Student: How does this nanobody sit on its target, a cupin domain-containing protein from Actinomycetota?

Target: MHHLNVAACEFEYDDSDPAGYRCGVVRAGALLAAKETAIKLYEIPPGESLCPYHYEYAEEWLFVIEGEVAVRTPDGEQGVRSGALVCFSAGPDGAHKLTNRSAQPSRVILFSSSREPAIAVYPDSDKIGVWPGDDRDSVMLRRSDGDVPYYDGEV

Starting nanobody: QVQLQESGGGLVQAGGSLRLSCAASGTIPSNNLMGWYRQAPGKEREFVAAIDWFGITKYADSVKGRFTISRDNAKNTVYLQMNSLKPEDTAVYYCAVVVDFDRGTYLKIYWGQGTQVTVSS

The predicted pose of the binder on its target:
Amino acid sequence: MHHLNVAACEFEYDDSDPAGYRCGVVRAGALLAAKETAIKLYEIPPGESLCPYHYEYAEEWLFVIEGEVAVRTPDGEQGVRSGALVCFSAGPDGAHKLTNRSAQPSRVILFSSSREPAIAVYPDSDKIGVWPGDDRDSVMLRRSDGDVPYYDGEV
Amino acid sequence: QVQLQESGGGLVQAGGSLRLSCAASGTIPSNNLMGWYRQAPGKEREFVAAIDWFGITKYADSVKGRFTISRDNAKNTVYLQMNSLKPEDTAVYYCAVVVDFDRGTYLKIYWGQGTQVTVSS
Repeated sequence: MHHLNVAACEFEYDDSDPAGYRCGVVRAGALLAAKETAIKLYEIPPGESLCPYHYEYAEEWLFVIEGEVAVRTPDGEQGVRSGALVCFSAGPDGAHKLTNRSAQPSRVILFSSSREPAIAVYPDSDKIGVWPGDDRDSVMLRRSDGDVPYYDGEV
Repeated sequence: QVQLQESGGGLVQAGGSLRLSCAASGTIPSNNLMGWYRQAPGKEREFVAAIDWFGITKYADSVKGRFTISRDNAKNTVYLQMNSLKPEDTAVYYCAVVVDFDRGTYLKIYWGQGTQVTVSS
């Protein structure tokens, strides 16, 4: 039986991440050979956010291992602490952004289905990302650039 | 698109050694995870070893002390040195590259086609 101790992980940081989004990651699902689900552990340093505000068309779960995190949703922002478990619904009502507004690192688990096609929408920046399964068709688009009639360009 | 090319599999007697290699090509973001997984007949694919961009390694308990993973970031190549091989190490060994497209949960795993390792008694 393979296992990870979520209380004692070594987190990877990528120096190319922009300021404000610099978090540590452990790709737990990949390390444990998960096939149908995605699980990542994150360390969120003080003042950093994990992702831009977004929603997906899959349920996403948050578990706070240690520390606290501010969770922005359509209903506003709420702080949650170690032991908190949150489910973000598929679709716009599940929009969220996680920010560490405390003075100490926070550590969390994010969990969802590992399915393609995958879609994420980023309301603050007016973007939609689509990952169909074939990288040639993966795209991040400004939503205001789309609204093309179904038969436009067809013969 | 990431493409993976594996080599180094084969037939070896118990107690012997093999070295697997896997070269990744295409546009690959930095800070990726490279690893080896294996699947024996009638069994689920299982984790063997992984190494991150910074050289931090993880191993399955069944291979610790016998297998060593390493990588060459300039060549985008991962290696698995397999020593003290046992018949139960017989499997198809798959190279994998794990890439995050965002910081949420979503990631992509690129798989090699696999290379057969057979350990005879």

Tutor: The complexes are computer models, so every binding outcome is a prediction too. Numbering is sequential along each chain, not an antibody scheme. The binder's CDR3 loop dominates: Asp100 pairs with target Arg27 and Lys40, Arg103 with target Asp17, and Lys108 with target Glu116, while Phe101 and Tyr106 lean on target Trp131.

Student: Is the L33V variant a stronger binder?

Tutor: No, it's predicted to be far weaker. Leu33 in CDR1 only grazes target Glu12 and Arg27, yet valine leaves no reliable pose. Such light contacts don't explain the loss.

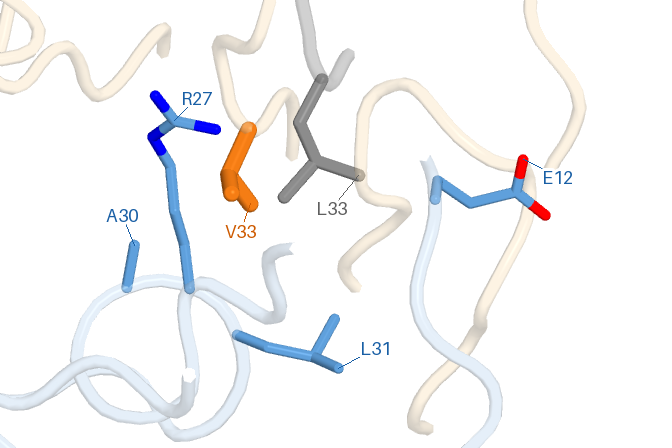
L33V near target Glu12, Arg27, Ala30 and Leu31, with the old side chain gray, the new orange and target residues blue. These views use one predicted model apiece and draw its polar contacts as dashes; the description keeps to bonds found in a majority of the models.

Student: How would I56V change the interaction?

Tutor: It likely wouldn't. Neither side chain at this CDR2 position touches the target steadily. The starting design remains the incumbent, our best so far.

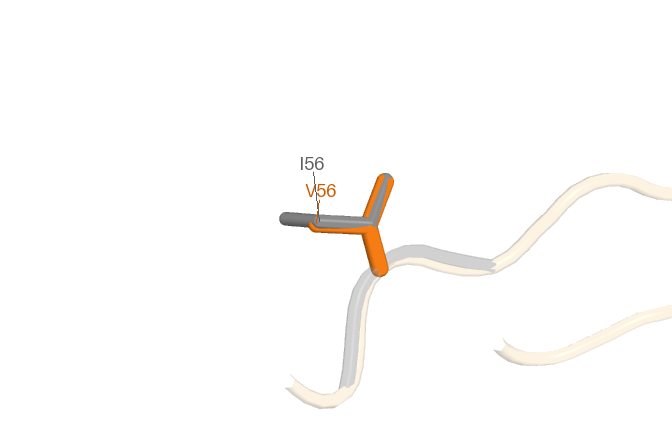
I56V, with the old binder laid onto the new pose and no target residue near enough to draw.

Student: After V98W, does the nanobody bind more or less avidly?

Tutor: Less avidly, the models suggest. Both residues rest against target Ala30, but binder Tyr106 loses its backbone hydrogen bond to target Lys40. The bulky ring may displace CDR3.

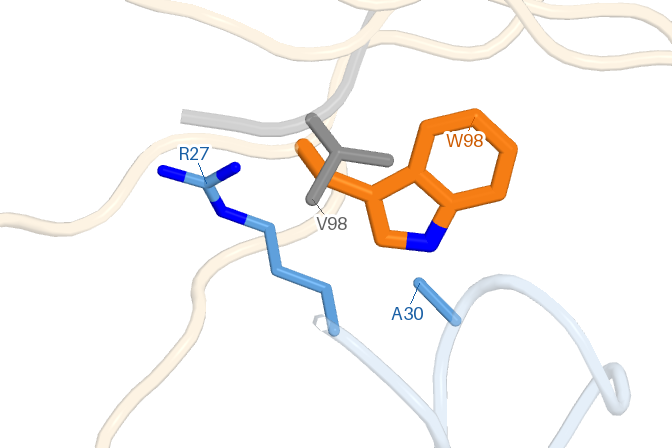
V98W beside target Arg27 and Ala30.

Student: Is complex formation favoured or disfavoured by R103N?

Tutor: Disfavoured, by prediction. Arginine's salt bridge to target Asp17 disappears, and the backbone bonds to target His54 instead of Tyr42. Short, neutral asparagine probably cannot anchor the loop in the same place.

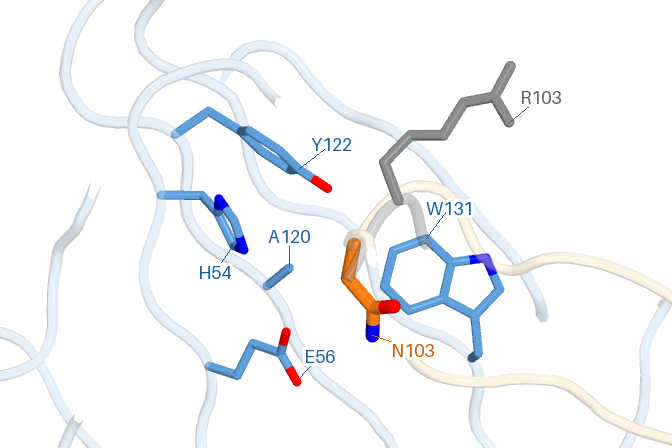
R103N near target His54, Glu56 and Trp131, with the old binder laid onto the new pose.

Student: What's your verdict on D52Y with F101Y: help, hindrance or neither?

Tutor: A predicted help, and both carry forward. Binder Tyr52 removes a negative charge beside target Glu12 and hydrogen-bonds to target Arg27, while Tyr101 stays against target Trp131. Relief of repulsion is plausible, though this step isolates neither mutation.

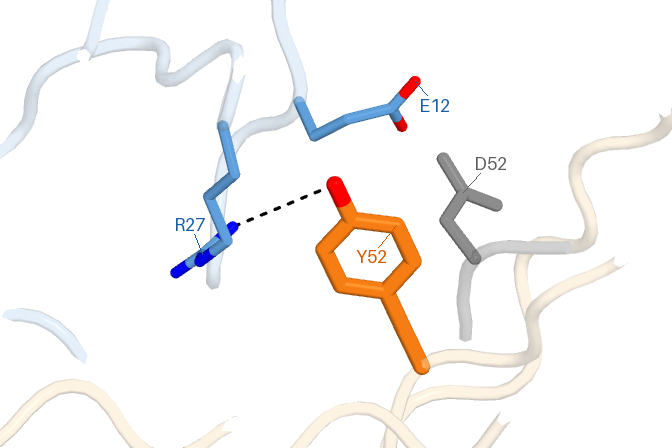
D52Y beside target Glu12 and Arg27.

Student: Does the K58N, D102Y, R103F variant bind more tightly than the incumbent?

Tutor: No, about as tightly in the models, so it isn't kept. Salt bridges to target Glu12 and Asp17 go, but so does binder Asp102's repulsion with target Glu56, and Phe103 settles against target Ala118, Ala120 and Trp131. Gains and losses may cancel.

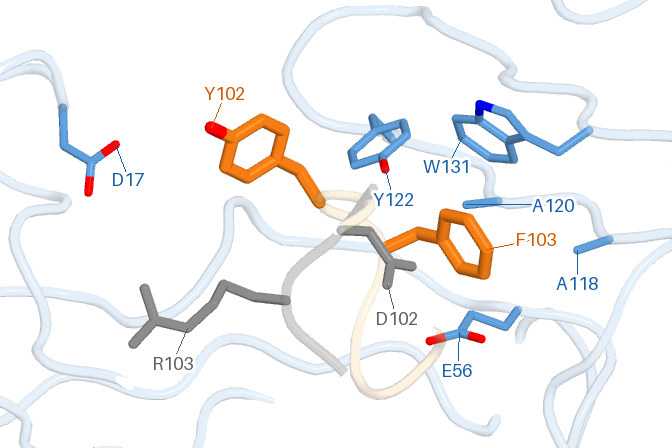
R103F and D102Y near target Asp17, Glu56 and Trp131, with the old binder laid onto the new pose.

Student: Is the Y101L, G104I, K108Y variant a stronger binder?

Tutor: No, it's computed to be far weaker, with no dependable pose. The original residues touched target Trp131, bonded to Tyr42 and paired with Glu116 and Asp135. Any of these mutations could be responsible.

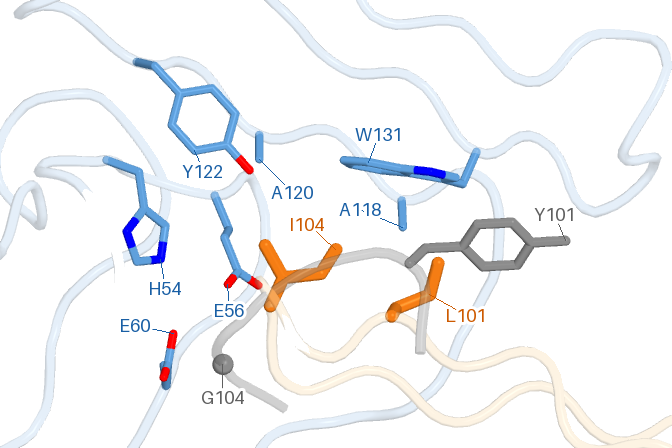
G104I and Y101L near target His54, Glu60 and Trp131.

Student: How would D102G, G104H and T105P change the interaction?

Tutor: They would be expected to weaken it. Binder His104 reaches target Tyr42 and Cys51, but Pro105 lacks the hydroxyl threonine offered target Ser112, and Lys108 loses its bridge to target Asp135. Moving glycine and adding proline may also reshape the loop.

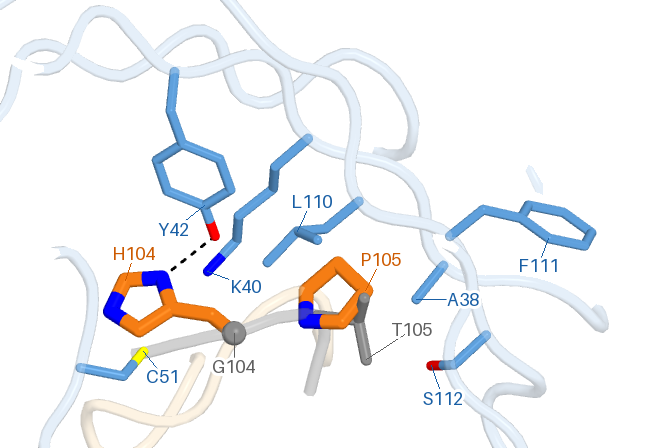
T105P and G104H near target Tyr42, Cys51, Leu110 and Ser112.

Student: After I56F, Y101V and Y106P, is binding more or less avid?

Tutor: Far less avid, by prediction, and the placement becomes uncertain. Both tyrosines lay against target Trp131, and Tyr106's backbone bonded to target Lys40. Losing the rings or constraining that backbone could hurt, as could added bulk beside target Glu12.

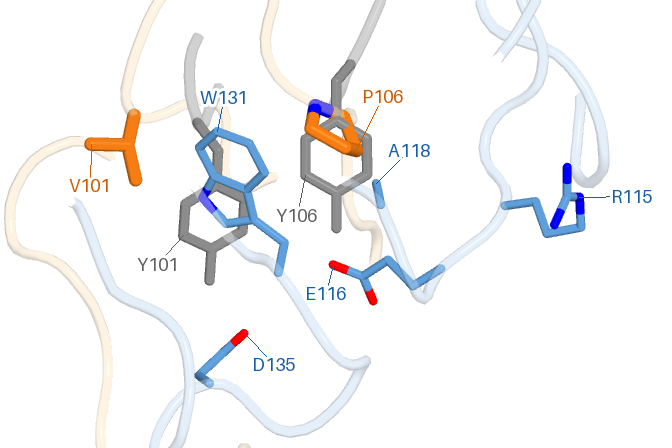
Y106P and Y101V near target Glu116, Ala118 and Trp131.

Student: Is complex formation favoured or disfavoured by Y52S, Y101F and Y106I?

Tutor: Favoured in the models, making this the incumbent. Binder Ser52 hydrogen-bonds to target Glu12, and the restored Phe101 still meets target Trp131. Ile106 gives up hydrogen bonds to target Lys40 and Glu116 but still covers Ala118 and Trp131, suggesting that nonpolar contact suffices there.

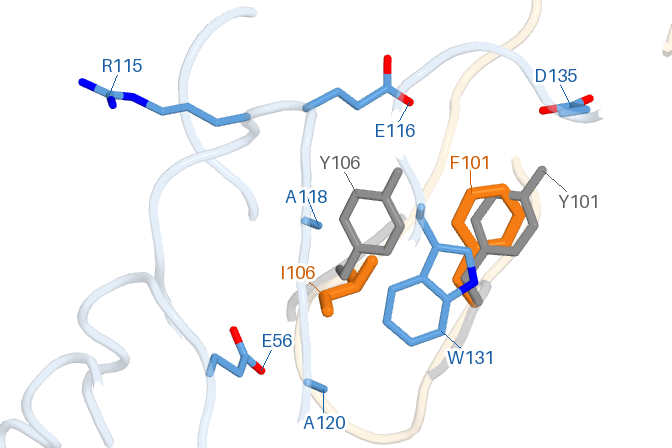
Y106I and Y101F near target Glu56, Ala118 and Trp131.

Student: Is I56M a help, a hindrance or neither?

Tutor: A help, as computed, and it's kept. Binder Ile56 by now touches target Glu10 and Glu12, and methionine does likewise. Its flexible chain may fit better, though the unchanged partners leave the reason open.

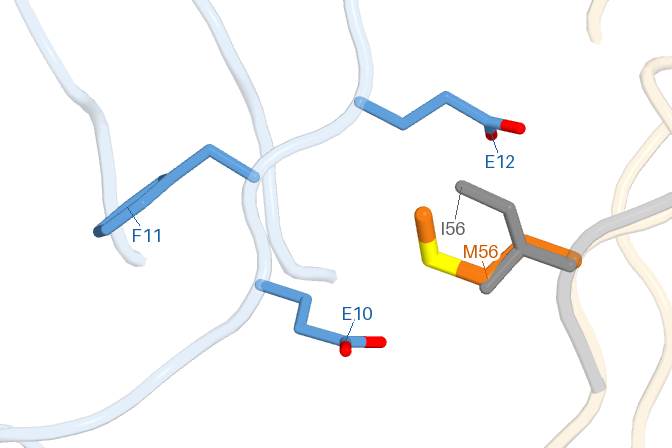
I56M beside target Glu10, Phe11 and Glu12.

Student: Does the Y59L, R103V, G104R variant bind more tightly than the incumbent?

Tutor: No, it's predicted to bind far less tightly. Binder Arg104 takes over Arg103's packing against target Tyr42, Leu50 and Cys51, but not its bridge to Asp17. Val103 moves to target Trp131, and Leu59 makes no lasting contact. Arginine next door seems no substitute.

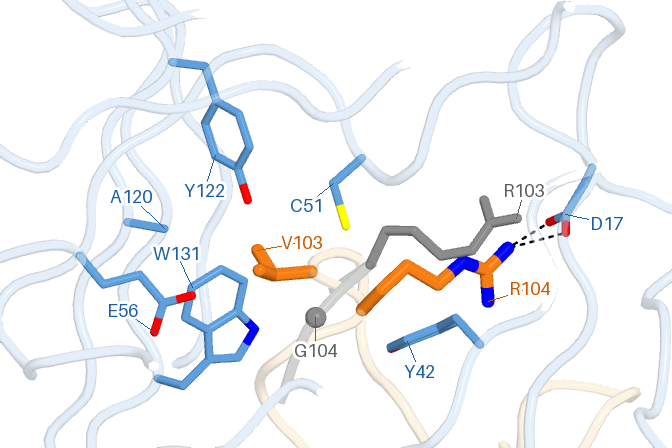
G104R and R103V near target Asp17, Tyr42, Cys51 and Trp131.

Student: Is the N32Y, G55L, K108R variant a stronger binder?

Tutor: No, it's modelled as weaker. Binder Tyr32 and Leu55 find no steady partner. Arg108 keeps the bridges to target Glu116 and Asp135 but loses the hydrogen bond to target Gly133's backbone, and binder Asn31 loses one to target Arg27.

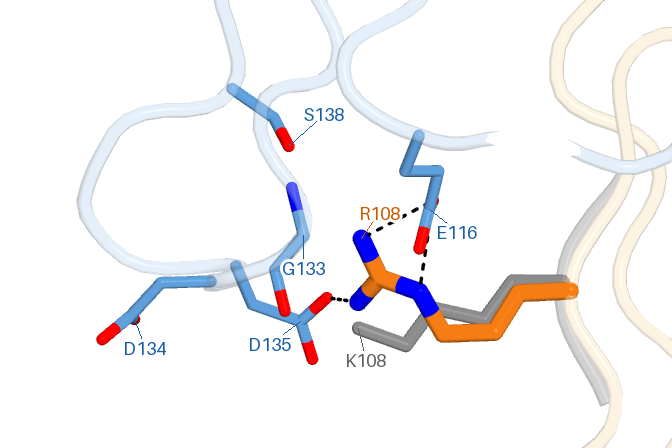
K108R near target Glu116, Gly133 and Asp135.

Student: How would N31F change the interaction?

Tutor: It would weaken it, the predictions say. Phenylalanine spreads over target Glu12, Tyr13, Asp14 and Val25 but cannot make asparagine's side-chain hydrogen bonds to Asp14 and Arg27. This charged patch apparently prefers a polar partner.

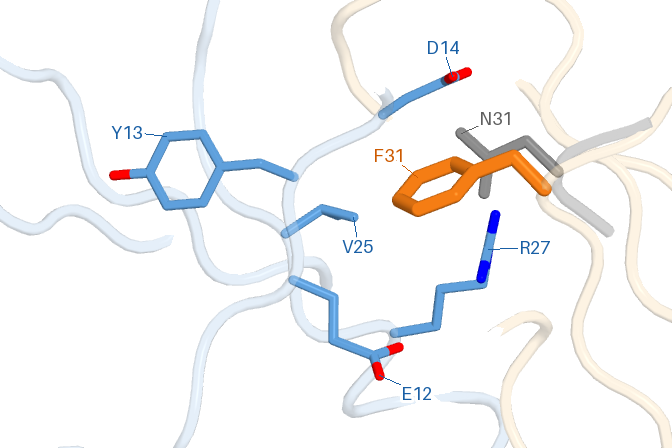
N31F near target Glu12, Tyr13, Asp14, Val25 and Arg27.

Student: After F54I and F101Y, is binding more or less avid?

Tutor: Less avid, it seems from the models. Binder Ile54 keeps target Glu12 but no longer reaches Asp14. Tyr101 hydrogen-bonds to target Asp135 while binder Lys108 loses its bridge there, perhaps through competition.

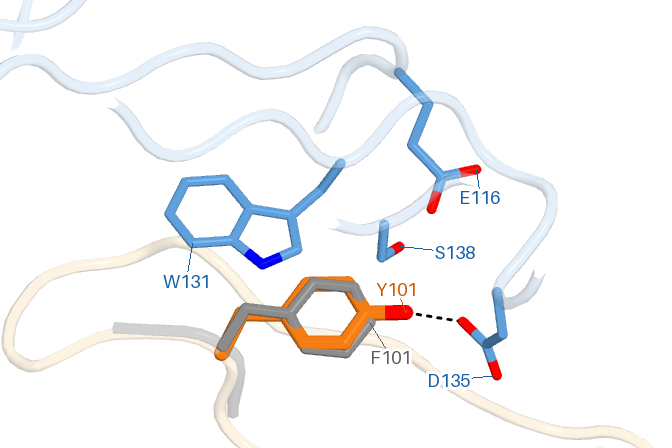
F101Y near target Glu116, Trp131 and Asp135.

Student: Is complex formation favoured or disfavoured by A50I, R103Y and K108Y?

Tutor: Strongly disfavoured, by prediction, with no trustworthy pose. The tyrosines remove charges that paired with target Asp17, Glu116 and Asp135, a plausible cause, though Ile50 also adds bulk where alanine brushed target Leu31.

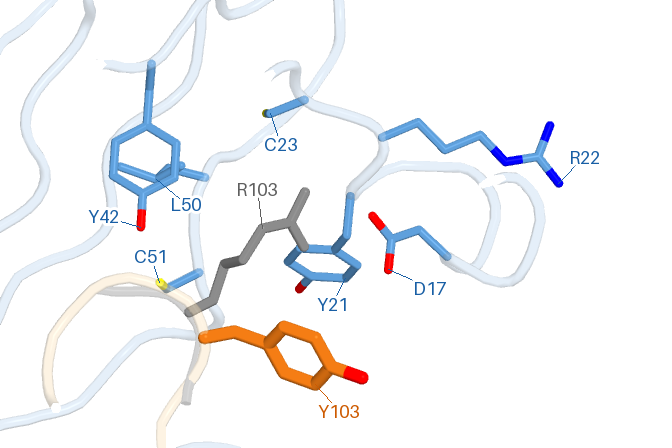
R103Y near target Asp17, Tyr21 and Tyr42.

Student: And your verdict on F101Y with G104V?

Tutor: A large predicted hindrance. Binder Val104 keeps the backbone bonds to target Lys40 and Tyr42 and adds packing, while Tyr101 again engages target Asp135 as Lys108 lets go. Contacts hardly explain so large a drop; valine may strain a turn suited to glycine.

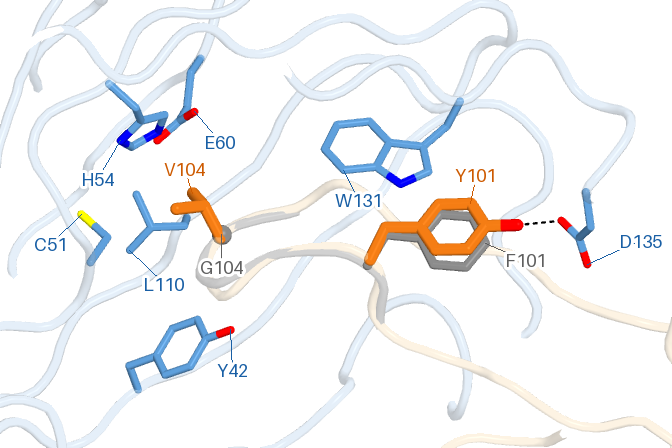
G104V and F101Y near target Tyr42, Leu110, Trp131 and Asp135.

Student: Which design comes out best?

Tutor: The one carrying D52S, I56M and Y106I, predicted to bind far better than the start, with a confidently modelled interface.

Final nanobody: QVQLQESGGGLVQAGGSLRLSCAASGTIPSNNLMGWYRQAPGKEREFVAAISWFGMTKYADSVKGRFTISRDNAKNTVYLQMNSLKPEDTAVYYCAVVVDFDRGTILKIYWGQGTQVTVSS

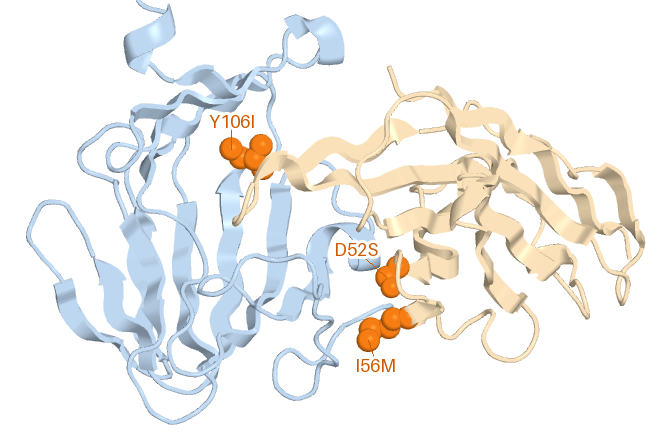
The final complex, with the target pale blue, the binder pale orange and side chains differing from the start as orange spheres.

Student: So what does this target want from a binder?

Tutor: The predictions favour a CDR3 with complementary charges: Asp100 for target Arg27 and Lys40, Arg103 for target Asp17, and Lys108 for target Glu116 and Asp135. Nonpolar Phe101 and Ile106 cover target Trp131, while Gly104 lays its backbone against target Lys40 and Tyr42. Along the target's acidic Glu10, Glu12 and Asp14, they favour neutral hydrogen-bonding side chains at binder positions 31 and 52, with Phe54 and Met56 packing alongside.

They argue against valine at 33, tryptophan at 98, phenylalanine at 31 and asparagine at 103. Every step replacing Gly104 or Lys108 also fares worse, though always with other mutations, so keeping both is the cautious choice.